The target was a DUF6669 family protein from Eubacteriales.

Target sequence: MRKIQAFNGTVNRGFQGNVTYRFQIPSGCRALSIQLTYTKEYPVTITDPDHFRAAYEAYKGRPVSENELKKVLESMKTEIQLALFIGSKFAGNVHIPGTIKELYISEHTSSRGCLPFYPLEGMGKVIVNVFQCVENETFYQLEIKGDYEDVEKN

Starting minibinder sequence: MTEKELDKLFDKIMKDAIKLAKKLKKKGEELTSKEMDKIQEKYYKNLTNKEYVYVEKLWWEAIDAAGGIYTVEQLIMSMV

All structures and binding effects described here were predicted by computation rather than measured in a laboratory.

## Mutant 1

Leu47Tyr, Asn49His and Trp60Phe were together predicted to be tolerated, without benefit, so the starting design remained the reference. In helix 3, the smaller Phe60 kept contact with target Ala83, Phe85 and Phe90 but lost Leu82, Ile127 and a hydrogen bond to Asn93. His49 preserved hydrogen bonds to the target backbone at Gly113 and Cys114, while loop position 47 made no lasting contact.

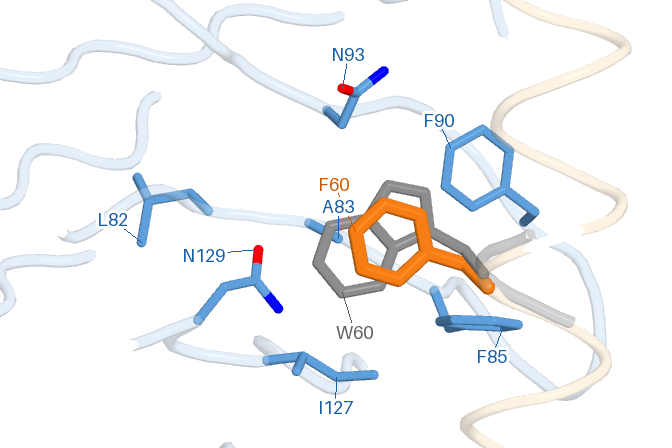
Trp60Phe, with the old side chain gray, the new one orange and target residues, including Phe85, Phe90 and Asn93, blue. Dashes in these pictures mark polar contacts in a single prediction; some don't hold up in repeat predictions, and the text doesn't count them.

## Mutant 2

Thr48Ser with Glu61Tyr was expected to enhance affinity, and this mutant became the reference. Glu61 had only grazed target Phe85, whereas Tyr61 packed against it, plausibly because an aromatic ring suited that nonpolar surface. Position 48 stayed out of the interface, but the backbone of binder Gly28 gained hydrogen bonds to target Lys60 and Arg62.

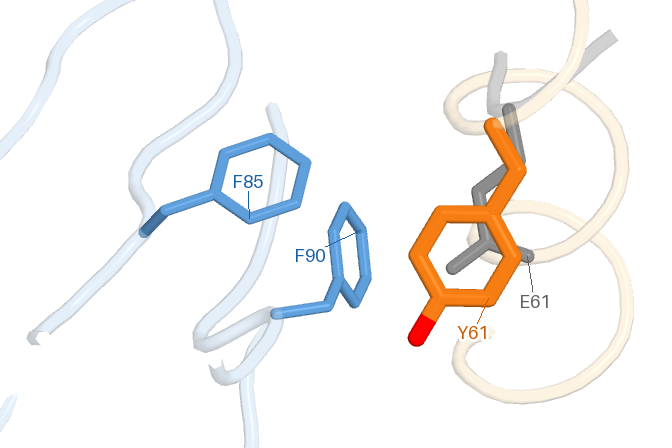
Glu61Tyr beside target Phe85 and Phe90, with the old binder laid onto the new pose.

## Mutant 3

The combination of Gly28Leu, Glu56Leu and Asp64Asn was predicted to be severely damaging. No reliable binding arrangement emerged, so the new contacts were unknown. In the reference, Glu56 hydrogen-bonded to target His95 and Asp64 formed a salt bridge with target Lys125. Removing both charges, or constraining the glycine loop, may have been responsible.

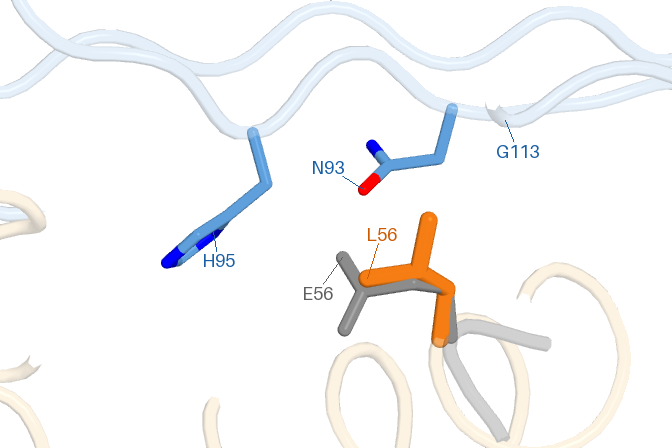
Glu56Leu with target Asn93, His95 and Gly113.

## Mutant 4

Glu29Tyr, Val53Met and Tyr70His were expected to reduce affinity greatly. The binder shifted, and its positions 29 and 35 lost salt bridges to target Lys71. His70 gave up the tyrosine's contacts with target Gln16 and Phe131. Met53 kept the same partners as valine, although its greater length may have contributed to the shift.

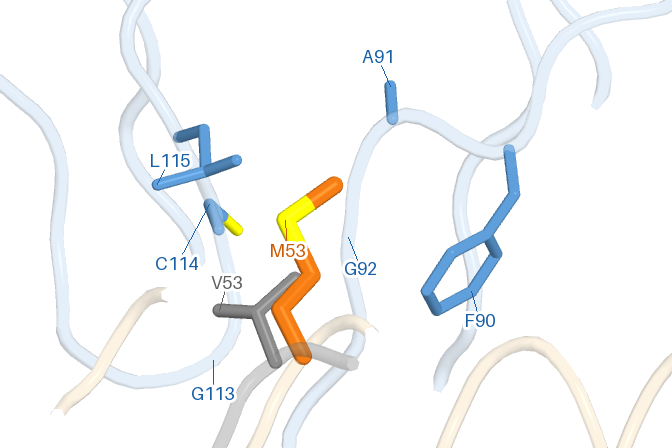
Val53Met among target Phe90, Gly113, Cys114 and Leu115.

## Mutant 5

Introducing Glu29Lys, Glu30Gln and Tyr61Phe was predicted to be damaging. Phe61 packed against target Phe90 as well as Phe85, but the charge reversal at position 29 removed a salt bridge to target Lys71. Binder Gly28 and Glu35 also lost their polar contacts, and these losses possibly outweighed the added packing.

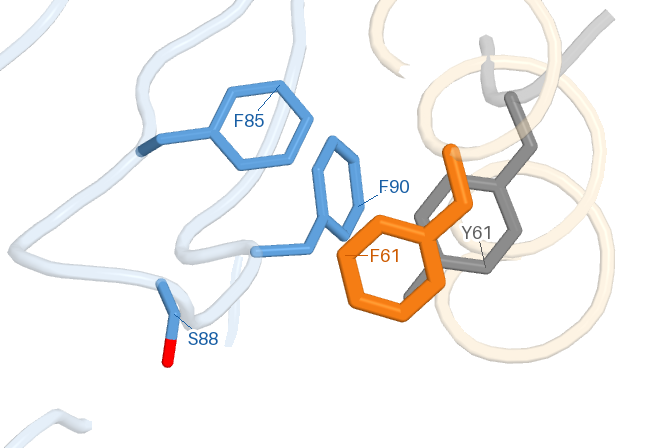
Tyr61Phe near target Phe85, Ser88 and Phe90.

## Mutant 6

Trp60Tyr, Tyr61Glu and Asp64Glu were predicted to be advantageous and were carried forward. Tyr60 lay against target Ala83, Phe85, Phe90 and Ile127, hydrogen-bonding to Asn129 instead of Asn93, which gained bonds from binder Tyr52 and Glu56. The longer Glu64 kept the salt bridge to target Lys125 and reached Phe85. This may have compensated for the packing lost when position 61 reverted to glutamate.

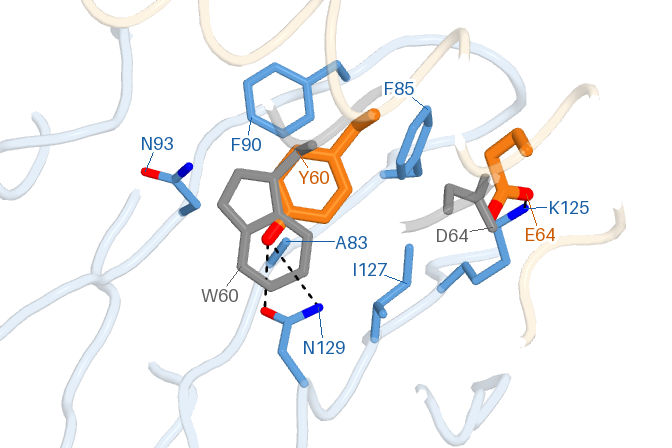
Trp60Tyr and Asp64Glu with target Phe85, Phe90, Lys125 and Asn129.

## Mutant 7

Adding Ile69Thr, Val72Lys and Glu73Pro was expected to enhance affinity, giving a new reference. Thr69 retained a backbone hydrogen bond to target Asn18. Pro73 rested on target Phe131 as glutamate had, and Lys72 merely brushed it. Binder Thr71 gained packing on target Gln16. With so little change in contacts, one possibility was that proline stabilized the start of helix 4.

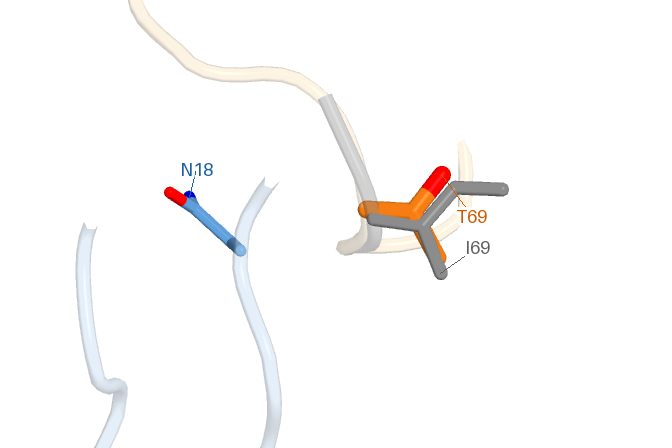
Ile69Thr beside target Asn18.

## Mutant 8

A large loss of affinity was predicted for Lys57Arg with Thr71Gln. Arg57 still packed against target Phe90. In the loop, Gln71 exchanged threonine's hydrogen bond to target Gln16 for bonds to Gly17 and Asn18, while binder Pro73 lost target Phe131. The longer side chain may have disturbed a close fit despite its new bonds.

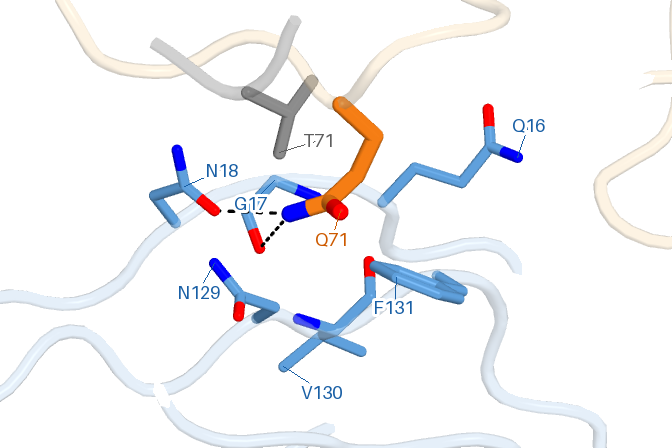
Thr71Gln among target Gln16, Gly17, Asn18 and Phe131.

## Mutant 9

Glu64Pro and Tyr70Phe were predicted to be highly damaging. Pro64 lost both the salt bridge to target Lys125 and the packing on Phe85, and proline can also distort a helix. Phe70 kept its backbone hydrogen bond to target Asn18, making position 64 the likelier cause.

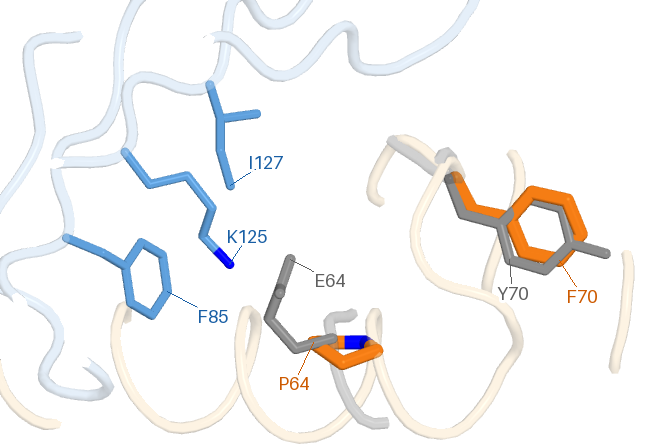
Glu64Pro and Tyr70Phe, with target Phe85, Lys125 and Ile127.

## Mutant 10

With Lys50Arg, Lys57Ile and Lys72Arg, affinity was expected to fall. Arg50 only skimmed target Leu115, against which lysine had packed. Ile57 retained target Phe90, and Arg72 made only glancing contacts. Binder Val53 and Glu64 each lost a packing partner, suggesting a looser fit along helix 3.

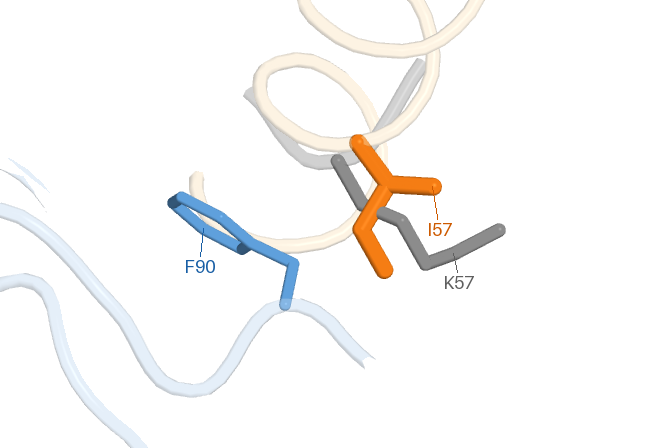
Lys57Ile against target Phe90.

## Mutant 11

Ser33Met and Gly68Thr were predicted to be tolerated, leaving the reference unchanged. In helix 2, Met33 gave up serine's hydrogen bond to target Glu79 but packed against His95 as well as Phe131, perhaps an even trade. Thr68 had no persistent contact with the target.

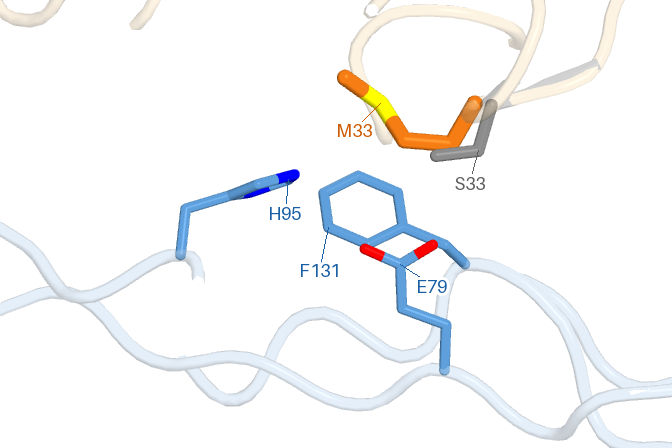
Ser33Met with target Glu79, His95 and Phe131.

## Mutant 12

Val53Ala, Glu56Lys and Tyr60His were expected to reduce affinity sharply. All three positions lost contact with target Phe90, and the binder moved. The smaller, more polar His60 kept only target Phe85 among tyrosine's partners. The result pointed to the importance of this hydrophobic patch, without isolating any one mutation.

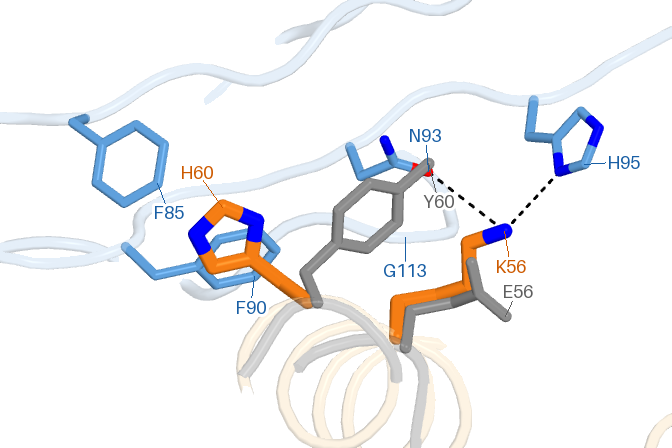
Tyr60His and Glu56Lys near target Phe85, Phe90 and Asn93, with the old binder laid onto the new pose.

## Mutant 13

Pairing Tyr52Phe with Tyr60Asp was predicted to be very damaging. Lacking a hydroxyl, Phe52 lost the hydrogen bond to target Asn93. Asp60 still touched target Phe85 and Phe90 but no longer reached Ala83, Ile127 or Asn129. Placing a charge against those nonpolar rings probably added to the cost.

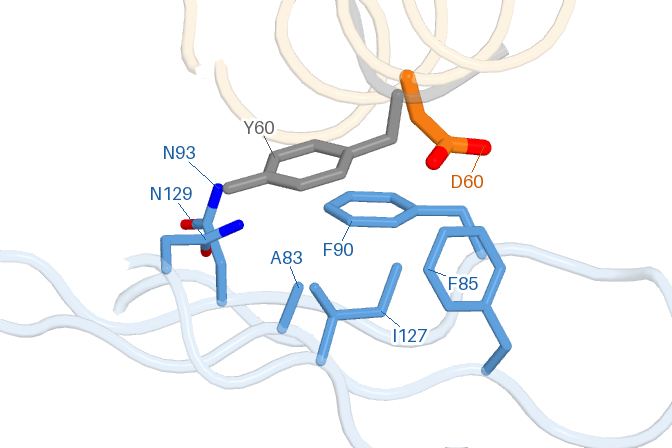
Tyr60Asp with target Ala83, Phe85, Phe90, Ile127 and Asn129.

## Mutant 14

Asp37Leu, Gly68Leu and Pro73Asn were expected to reduce affinity. Leu37 removed a negative charge close to target Glu79, and the backbone of Leu68 bonded to target Asn18, both seemingly helpful changes. However, Asn73 traded packing on target Phe131 for a hydrogen bond to Gln16. Losing proline's packing or rigidity may have mattered more.

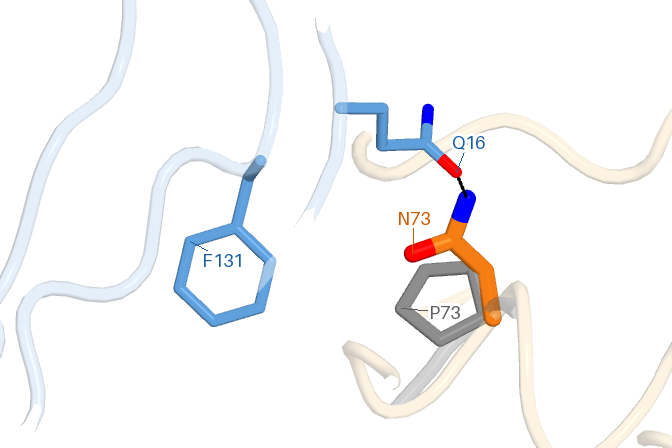
Pro73Asn near target Gln16 and Phe131.

## Mutant 15

Tyr52Arg with Tyr70Phe was predicted to be roughly neutral and was not adopted. Arg52 lost the hydrogen bond to target Asn93 and sat near the positive charge of target Arg112, while Phe70 kept its backbone bond. This tolerance suggested that Glu64Pro and Tyr60Asp had caused most of the damage in mutants 9 and 13.

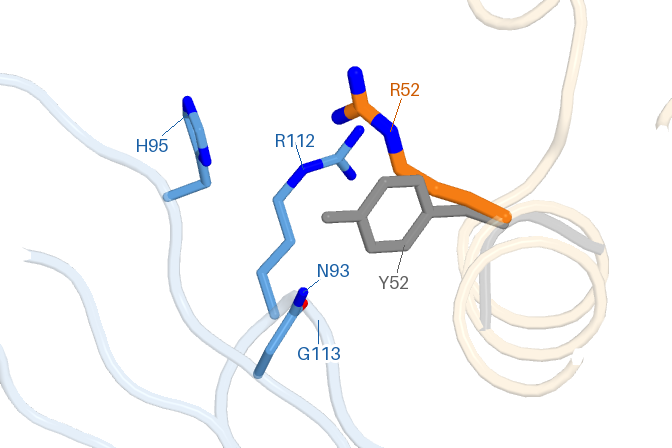
Tyr52Arg with target Asn93, His95, Arg112 and Gly113.

## Mutant 16

Together, Ser33Thr, Gly68Glu and Gln74Leu were predicted to be damaging. Glu68 gained salt bridges to target Arg22 and Lys125, and Thr33 bonded to the backbone of target Phe131 instead of to Glu79. Leu74 still packed against target Gln16 but could not reproduce glutamine's hydrogen bond to its backbone. The new salt bridges apparently did not make up for the other changes.

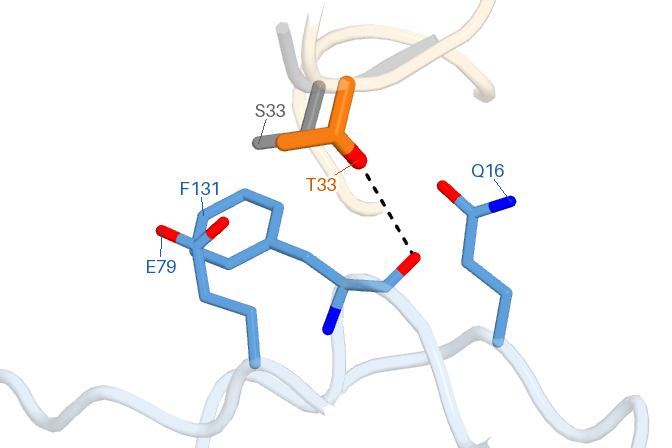
Ser33Thr with target Gln16, Glu79 and Phe131.

## Mutant 17

Thr71Ser and Gln74Lys were expected to reduce affinity substantially. Both positions lost their hydrogen bonds and packing with target Gln16, and Ser71, lacking threonine's methyl group, retained only target Phe131. Binder Tyr60 also lost its bond to target Asn129. As in mutants 8 and 16, the hydrogen bonds to target Gln16 appeared to matter.

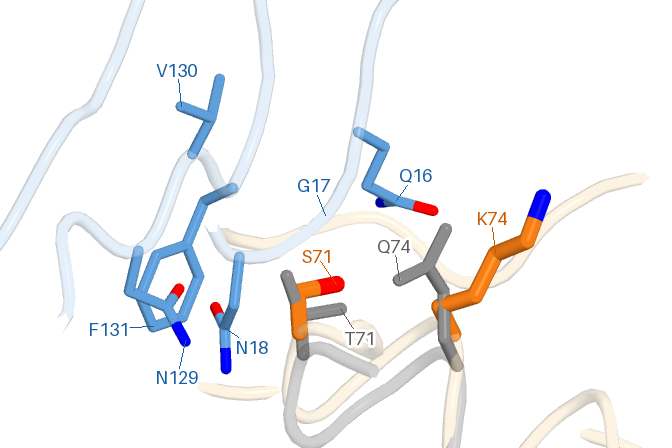
Thr71Ser and Gln74Lys near target Gln16, Gly17 and Phe131.

## What the target favored

The best design was mutant 7, predicted to bind far better than the starting design. It carried Thr48Ser, Trp60Tyr, Asp64Glu, Ile69Thr, Val72Lys and Glu73Pro.

Final sequence: MTEKELDKLFDKIMKDAIKLAKKLKKKGEELTSKEMDKIQEKYYKNLSNKEYVYVEKLWYEAIEAAGGTYTKPQLIMSMV

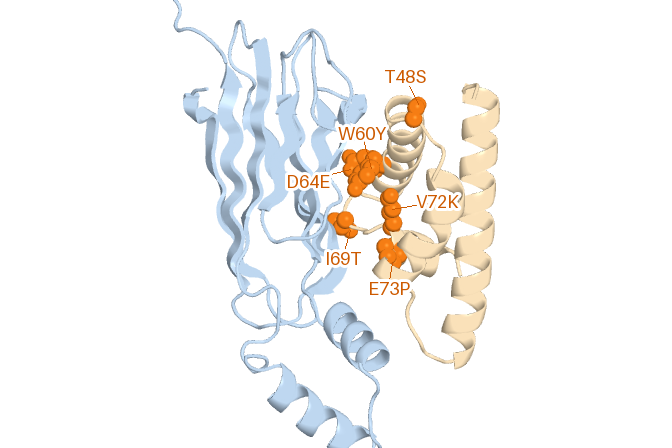
The final complex, with the target pale blue, the binder pale orange and side chains that differ from the start as orange spheres.

Along helix 3, the predictions favored an aromatic residue at position 60 covering target Ala83, Phe85 and Phe90, with tyrosine also bonding to Asn129. Around it, they favored a compact hydrophobic Val53, Glu56 bonding to target Asn93, and an acidic residue at 64 paired with target Lys125. Beyond that helix, the preferred arrangement had backbone bonds from positions 69 and 70 to target Asn18, Thr71 and Gln74 hydrogen-bonding to target Gln16, and Pro73 against target Phe131.

Binder positions 33, 49, 52 and 68 accepted some variation. The predictions argued against aspartate or histidine at 60, proline at 64, and replacements at 71 or 74 that released target Gln16. Because every mutant combined several mutations, these individual preferences remained inferences.